# A nanobody against an HxlR-family regulator: the chemistry of one interface

The most distinctive residue of this site is a tyrosine in the loop between two target strands, with acidic residues on either side. Around it lie a strip of aliphatic side chains, a phenylalanine near the end of the chain and several lysines, so one small surface offers oil, negative charge and positive charge.

The target is a transcriptional regulator of the HxlR family from *Methanobrevibacter*, and the chain used may be a single domain of it. Proteins of this family bind DNA through a winged helix-turn-helix fold. The binder is a nanobody. Every structure and every verdict on binding given here was computed, and none was measured.

Target sequence: MNTYSKCPIDLVVRLFKKKWVIEILRDLFFGKSRFSEFKQGKPNLSNKVLSNCLKAMEKDGLIKRISDRYERDVEYILTKKGQALNKIVYELAMFSIDEDLGDTKFNEETKGKMKRSFKDKLLFK

Starting binder sequence: QVQLQESGGGLVQAGGSLRLSCAVSGIPVRFSISYWYRQAPGKQRELVAIIRVNGNTRYADSAKGRFTISRDNTKNTVYLQMDNLKPEDTAVYYCNARQTDDQYWGQGTQVTVSS

Predicted complex (target, then binder):
Amino acid sequence: MNTYSKCPIDLVVRLFKKKWVIEILRDLFFGKSRFSEFKQGKPNLSNKVLSNCLKAMEKDGLIKRISDRYERDVEYILTKKGQALNKIVYELAMFSIDEDLGDTKFNEETKGKMKRSFKDKLLFK
Amino acid sequence: QVQLQESGGGLVQAGGSLRLSCAVSGIPVRFSISYWYRQAPGKQRELVAIIRVNGNTRYADSAKGRFTISRDNTKNTVYLQMDNLKPEDTAVYYCNARQTDDQYWGQGTQVTVSS
Repeated sequence: MNTYSKCPIDLVVRLFKKKWVIEILRDLFFGKSRFSEFKQGKPNLSNKVLSNCLKAMEKDGLIKRISDRYERDVEYILTKKGQALNKIVYELAMFSIDEDLGDTKFNEETKGKMKRSFKDKLLFK
Repeated sequence: QVQLQESGGGLVQAGGSLRLSCAVSGIPVRFSISYWYRQAPGKQRELVAIIRVNGNTRYADSAKGRFTISRDNTKNTVYLQMDNLKPEDTAVYYCNARQTDDQYWGQGTQVTVSS
């Protein structure tokens, strides 16, 4: 039978298959909620690609697009399901820092600051 | 179970100040849109202030320049600082938190501004 549809890892991987999903999750956990905010620091992220990514994340139940008739501003807000990805994003950051991915070789002081920032934003409750 | 508990209301002279607090349990305010509303006797509940997930704030015209909404994500608490209070600010003040499709209300705190 189709084993990837039954394996929990295969199922969760589907949430991340669109490019940028993990980066946008990081941004959401760090307090960003606006389309324009997600574009910051991502020069290769087009409006069309971002829009499609947000739609996919909403279809997957990770975020909800919220607008208000008194406010013309649109926000994208993590659902309870989306918030439950916090520890996965945290461990991605820890692995990257501990293994010096991208040949970054941050010194121990910088690594400590980064780890504290990720802990503060991602290890809540 | 989600609970919102307002405090800080009371009687104050016109021109005075009060700081309202809304302690939230059961949901994180950092991922919520938070509101203060008020309802004076015989009137409909009206919006006073909004603080959005990204921290941006908005105010009703009646509150601009005098009231400040803020939040402390560590204490999971939303605040309304009310300065230069007027008798027409007399009302029960309610906090509200929106977690996507769900909204949660506190029971309210009475603010009375005497002339």

Residues are numbered sequentially along each chain shown, not by an antibody scheme. The tyrosine is the target's Tyr70, flanked by Asp68 and Glu71. In the starting model, the binder's first loop (CDR1) placed Phe31 on the target's Phe29, Leu78, Gln83 and Phe124. CDR2 faced the acidic residues with Arg52 and Arg58, while CDR3 ran along the strand residues near Lys64 and Ile77. Each step below was compared with the parent, the best design up to that point.

## N54L

With N54L in place, the target was predicted to be engaged far worse than by the parent, which stayed unchanged. Asn54, in the binder's CDR2, had hydrogen-bonded to the target's Glu37 and packed against it. The model of the leucine variant was too uncertain for its contacts to be read. A likely reason is that leucine's oily side chain cannot hydrogen-bond to a charged glutamate.

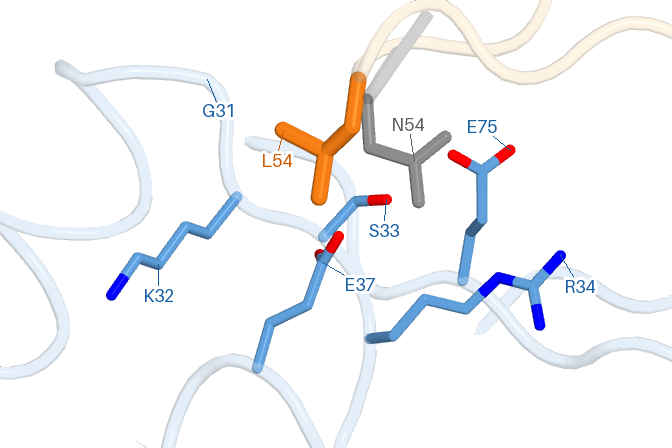
Close-up of N54L laid onto the parent's pose, with the old side chain in gray, the new one in orange and target residues including Ser33, Arg34, Glu37 and Glu75 in blue. Only one of the repeated predictions is pictured each time, with dashes for its possible hydrogen bonds; the text counts only contacts that most of the models share.

## R52G

Once R52G was made, the interaction with the target was predicted to be preserved about as in the parent, and the swap was not carried forward. The binder's Arg52, in CDR2, had formed salt bridges with the target's Glu71 and Glu75, but it also sat near the like-charged Arg34. Glycine kept only a slight touch on Glu75. Elsewhere, the binder's Ile33 now packed on Ile66, and the backbone of Asn54 hydrogen-bonded to Glu75. Losing the salt bridges may have been offset by relief from the repulsion at Arg34.

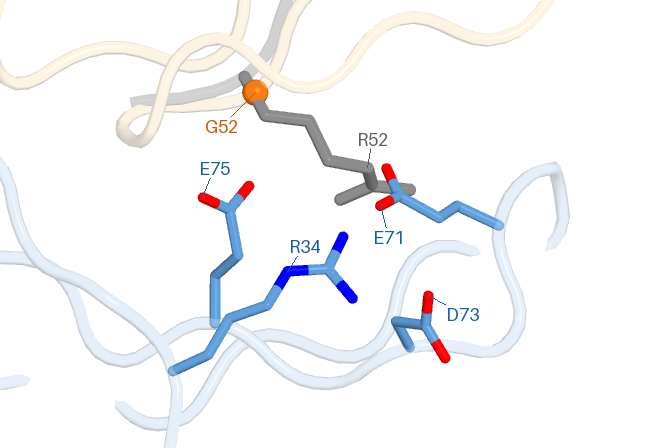
Close-up of R52G with the target's Arg34, Glu71, Asp73 and Glu75.

## F31S

The F31S change was predicted to hurt binding badly, so the parent stood. Phe31 of the binder's CDR1 had covered a largely hydrophobic patch made by the target's Phe29, Leu78, Gln83 and Phe124. With serine there, no trustworthy pose emerged, and the new contacts are unknown. Serine is small and polar, and it probably could not fill the space the aromatic ring had occupied.

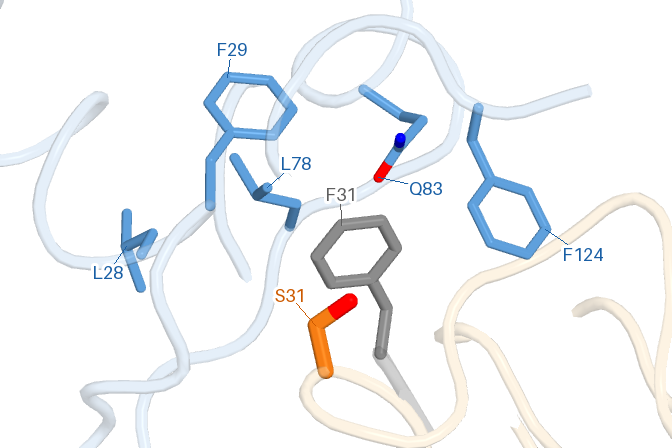
Close-up of F31S with the target's Leu28, Phe29, Leu78, Gln83 and Phe124.

## N54S

With N54S in place, the target was predicted to be engaged worse than by the parent, which was kept. Serine retained a polar group at this CDR2 position, yet its modelled partner changed. The asparagine's hydrogen bond to the target's Glu37 disappeared, and Ser54 bonded to Glu75 instead, through both backbone and side chain. The shorter serine presumably could not reach Glu37, and the bonds to Glu75 did not make up for it.

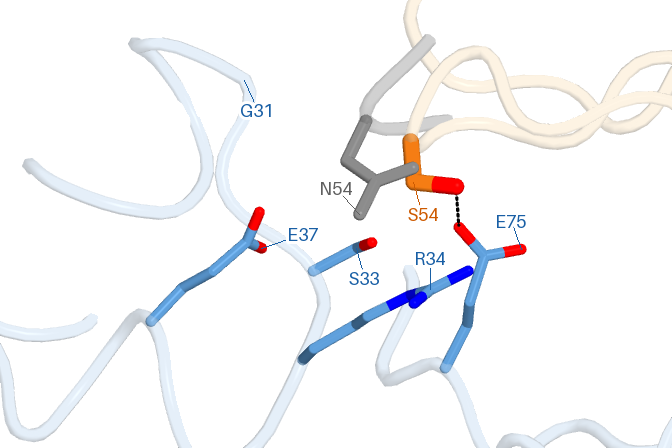
Close-up of N54S with the target's Gly31, Ser33, Arg34, Glu37 and Glu75.

## R58K

Once R58K was made, the interaction with the target was predicted to be strengthened, and the variant became the new parent. Arg58, in the binder's CDR2, had packed on the target's Glu71 and formed a salt bridge with it. Lysine kept the salt bridge and added a hydrogen bond to the backbone of Tyr70. Two more bonds appeared elsewhere, from the binder's Tyr35 to Asp68 and from its Arg98 to the backbone of Ser67, while Arg52 lost its salt bridge with Glu71. The gain may reflect a positive charge that was retained while also engaging the tyrosine loop.

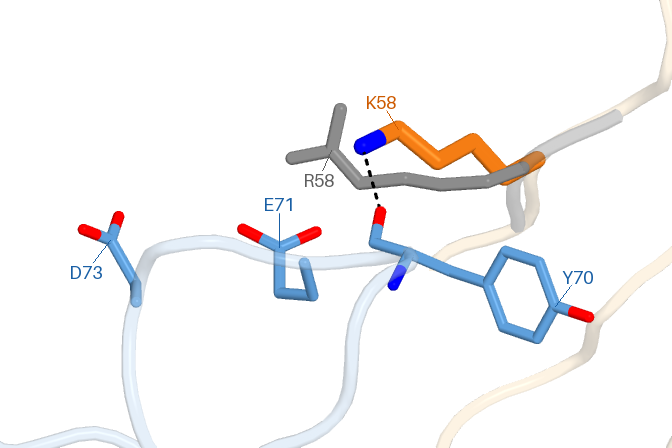
Close-up of R58K with the target's Tyr70, Glu71 and Asp73.

## P28F

The P28F change, made on top of R58K, was predicted to help binding, and the parent now carried both swaps. Pro28, in the binder's CDR1, had done little more than graze the target's Gln83. Phenylalanine packed on Phe124 and Lys125, and the salt bridge between the binder's Arg52 and Glu71 returned. The likely cause is the larger hydrophobic side chain, which covered a part of the target that proline had left almost untouched.

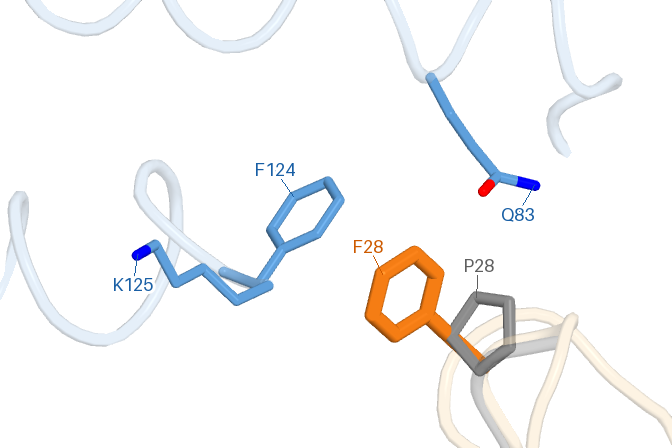
Close-up of P28F with the target's Gln83, Phe124 and Lys125.

## R98Q

With R98Q in place, the target was predicted to be engaged worse than by the parent, which did not change. The binder's Arg98, in CDR3, had packed on the target's Ile66 and hydrogen-bonded to the backbone of Ser67. Glutamine only grazed both. The binder's Tyr35 lost its bond to Asp68, and Arg52 exchanged its salt bridge with Glu75 for one with Asp73, while Val53 gained packing and a backbone hydrogen bond at Glu75. Glutamine is polar but shorter than arginine, which may be why it failed to hold this spot.

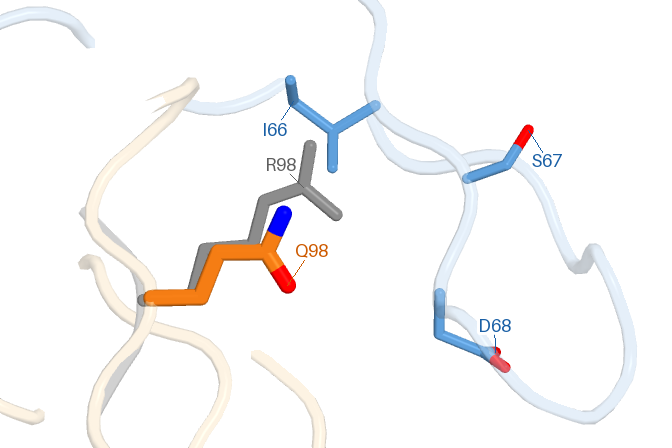
Close-up of R98Q with the target's Ile66, Ser67 and Asp68.

## N54S in the R58K/P28F parent

Once N54S was made again, now beside Lys58 and Phe28, the interaction with the target was predicted to be undermined, and the parent was retained. As before, the contact with the target's Glu37 vanished. Only the backbone of Ser54 bonded to Glu75, joined by the backbone of the binder's Val53, and Lys58 packed on Glu71. The same inference holds in this background: serine is probably too short to replace asparagine at Glu37.

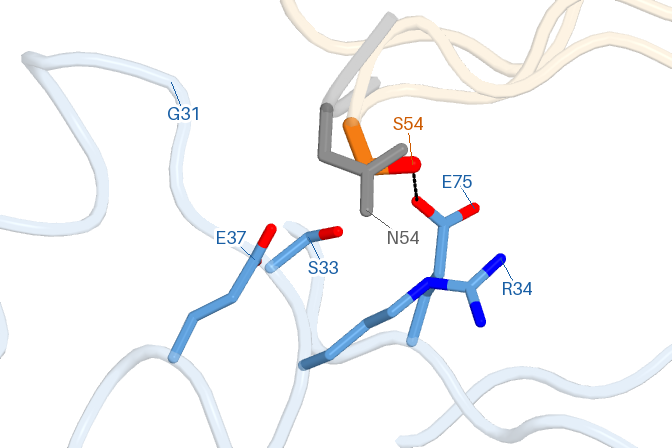
Close-up of N54S in the newer parent, with the target's Gly31, Ser33, Arg34, Glu37 and Glu75.

## F28L

The F28L change was predicted to be roughly neutral for binding, and the parent kept its phenylalanine. Leucine at this CDR1 position still packed on the target's Phe124 but no longer on Lys125. This suggests that a sizeable hydrophobic side chain is what matters here, and that an aromatic ring is not essential.

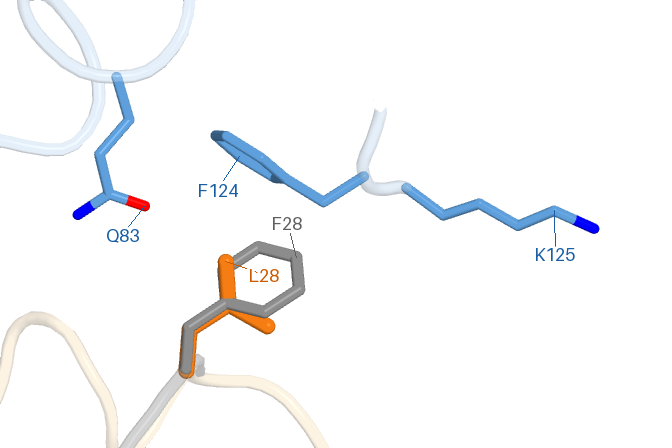
Close-up of F28L with the target's Gln83, Phe124 and Lys125.

## I27E

With I27E in place, the target was predicted to be engaged far worse than by the parent, which stood. The binder's Ile27, in CDR1, had made only slight contact with the target's Lys80, and no reliable pose was obtained for the glutamate variant. The contacts do not explain so large a loss, since a glutamate near a lysine might have been expected to help. The new charge may instead have disturbed the binder's own loop.

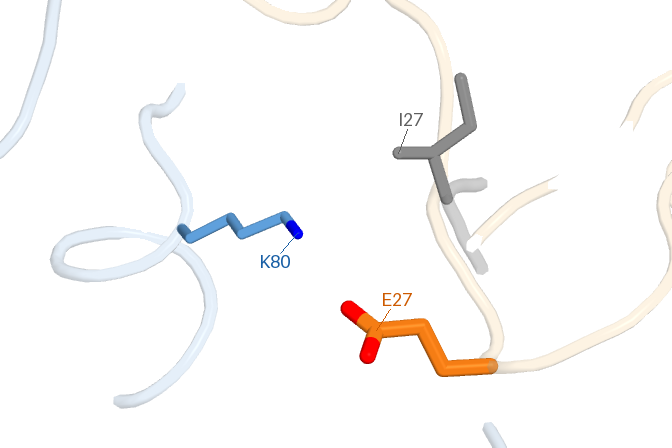
Close-up of I27E laid onto the parent's pose, with the target's Lys80.

## F31L

Once F31L was made, the interaction with the target was predicted to be undermined, though less severely than with serine at this position, and the parent remained. Leucine packed on the same four target residues as phenylalanine: Phe29, Leu78, Gln83 and Phe124. Elsewhere, the binder's Arg98 gained a salt bridge with Asp68, and Arg52 lost one with Glu71. Since the local partners were unchanged, the likeliest explanation is that leucine, smaller and without a ring, filled the patch less well.

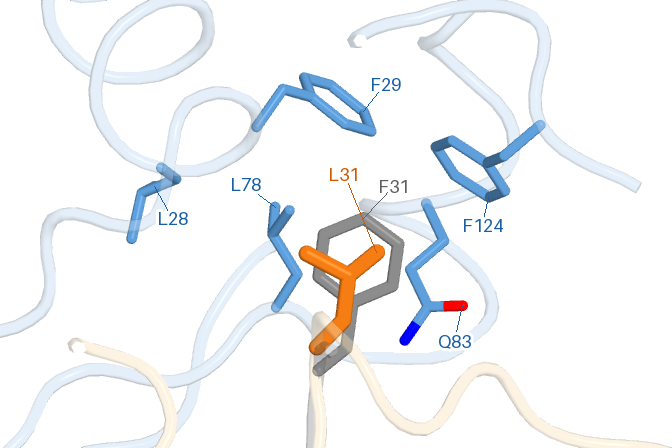
Close-up of F31L with the target's Leu28, Phe29, Leu78, Gln83 and Phe124.

## T100A

The T100A change was predicted to be roughly neutral for binding, and it was not adopted. Thr100, in the binder's CDR3, had packed on the target's Lys64, Ile77 and Thr79; alanine kept the first and last of these. The binder's Val53 gained a backbone hydrogen bond to Glu75, while the bonds from Tyr35 to Asp68 and from Arg98 to the backbone of Ser67 were lost. Thr100 had made no hydrogen bond of its own to the target, so removing its hydroxyl probably cost little.

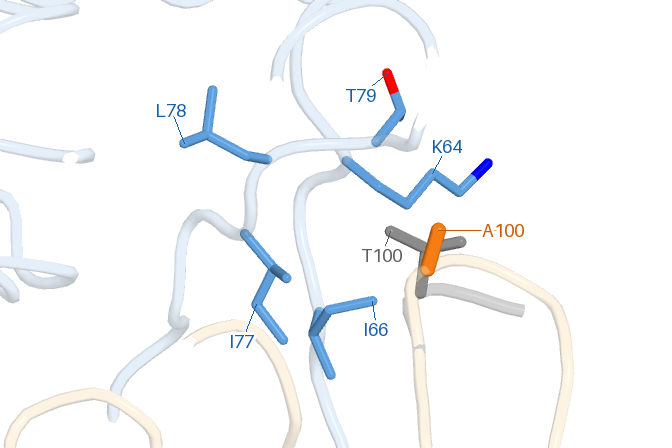
Close-up of T100A with the target's Lys64, Ile66, Ile77, Leu78 and Thr79.

## R30E

With R30E in place, the target was predicted to be engaged far worse than by the parent, which was unchanged. The binder's Arg30, in CDR1, had hydrogen-bonded to the backbone of the target's Phe29 and Lys121 and packed on Lys121. No dependable pose was found for glutamate. A negative charge near Lys121 might look attractive, but the shorter, oppositely charged side chain probably could not take over arginine's backbone bonds.

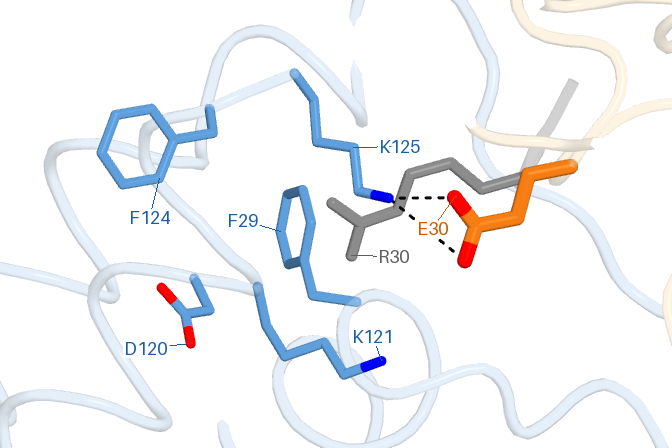
Close-up of R30E with the target's Phe29, Asp120, Lys121, Phe124 and Lys125.

## R98G

Once R98G was made, the interaction with the target was predicted to be severely undermined, and the parent stayed in place. Gly98 merely grazed the target's Ile77, giving up arginine's packing on Ile66 and its bond to the backbone of Ser67. The binder's Tyr35 let go of Asp68 and Tyr70, and Phe28 no longer packed on Lys125. New contacts, including a salt bridge from Arg52 to Asp73 and packing of Ile33 on Ile66, did not compensate. Glycine has no side chain with which to replace arginine's contacts, which fits a heavier loss than with glutamine.

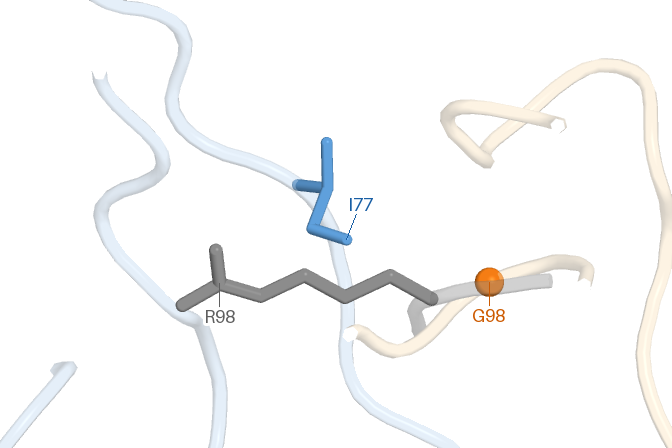
Close-up of R98G, with the old binder laid onto the new pose and the target's Ile77 drawn.

## I33S

The I33S change was predicted to hurt binding, and the parent was kept. Ile33, in the binder's CDR1, had packed on the target's Ile77. Serine turned to Glu75 with a hydrogen bond, and Val53 also gained contacts there. Meanwhile, the binder's Arg52 lost its salt bridge with Glu75, and Gln99 lost its bond to Gln83. The probable reason is that a small polar side chain was a poor match for an isoleucine partner.

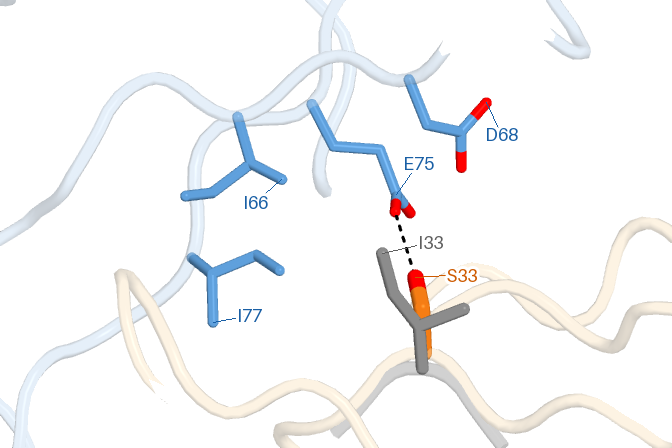
Close-up of I33S with the target's Ile66, Asp68, Glu75 and Ile77.

## N54G

With N54G in place, the target was predicted to be engaged worse than by the parent, which stood. Glycine lost the contact with the target's Glu37 and kept only a backbone hydrogen bond to Glu75. The binder's Tyr35 and Tyr37 also lost their contacts with Tyr70, although Arg52 gained a bond to the backbone of Asp73. Without a side chain, glycine had nothing to offer Glu37, the most likely source of the loss.

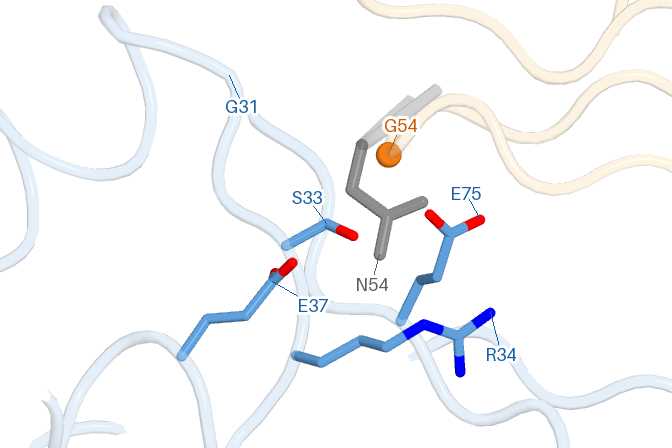
Close-up of N54G with the target's Gly31, Ser33, Arg34, Glu37 and Glu75.

## T100V

Once T100V was made, the interaction with the target was predicted to be preserved about as in the parent, which was not replaced. Valine, like alanine, packed on the target's Lys64 and Thr79 but not on Ile77. The binder's Arg52 lost its salt bridge with Glu71. Valine is close to threonine in size, and the hydroxyl it lacks had made no bond to the target, which may be why little changed.

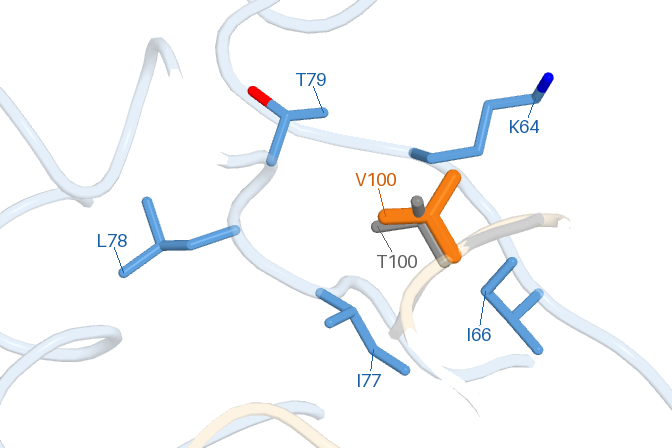
Close-up of T100V with the target's Lys64, Ile66, Ile77, Leu78 and Thr79.

## The final design

The best design was the R58K/P28F parent, predicted to bind far better than the starting nanobody. In its confidently modelled interface, Phe28 covered the target's Phe124 and Lys125, and Lys58 bonded to the backbone of Tyr70. Arg52 formed salt bridges with Asp68, Glu71 and Glu75.

Final binder sequence: QVQLQESGGGLVQAGGSLRLSCAVSGIFVRFSISYWYRQAPGKQRELVAIIRVNGNTKYADSAKGRFTISRDNTKNTVYLQMDNLKPEDTAVYYCNARQTDDQYWGQGTQVTVSS

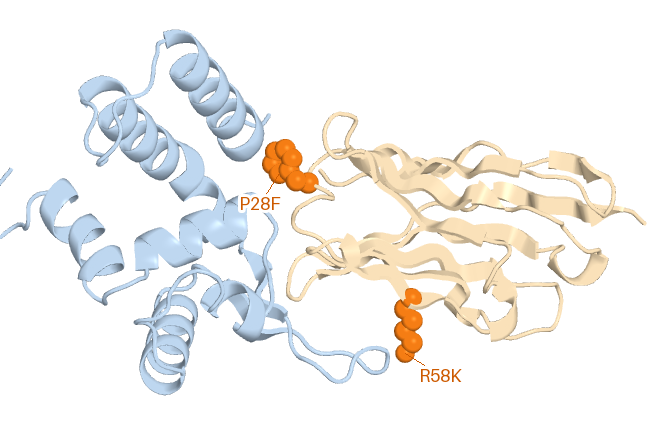
The whole final complex, with the target in pale blue, the binder in pale orange and the side chains that differ from the start shown as orange spheres.

## What this target wants from a binder

The predictions favor a hydrophobic CDR1 set against the target's oily patches. Position 31 wants phenylalanine: leucine was predicted to be worse and serine far worse. Position 28 wants a sizeable hydrophobic side chain to cover Phe124, and leucine served about as well as phenylalanine. Position 33 favors isoleucine over serine beside Ile77.

Polar and charged side chains matter where they have a definite partner. Asparagine at 54 suits Glu37, and leucine, serine and glycine all lost ground there. Arginine is favored at 30, against the backbone of Phe29 and Lys121, and at 98, beside Ile66 and Ser67. At 58, lysine was preferred to arginine near Tyr70 and Glu71, the only two residues compared.

Other positions look more tolerant. Threonine, alanine and valine were nearly equivalent at 100. Arg52 could be replaced by glycine at little predicted cost, but this was tried only in the starting design, so its role beside Lys58 and Phe28 remains open.

The predictions advise against small polar residues in the hydrophobic patches, glycine where a side chain does the work, and glutamate at 27 or 30, even with lysines nearby. New contacts at Glu75 are also a poor guide to success, because they often appeared in variants that were predicted to bind worse.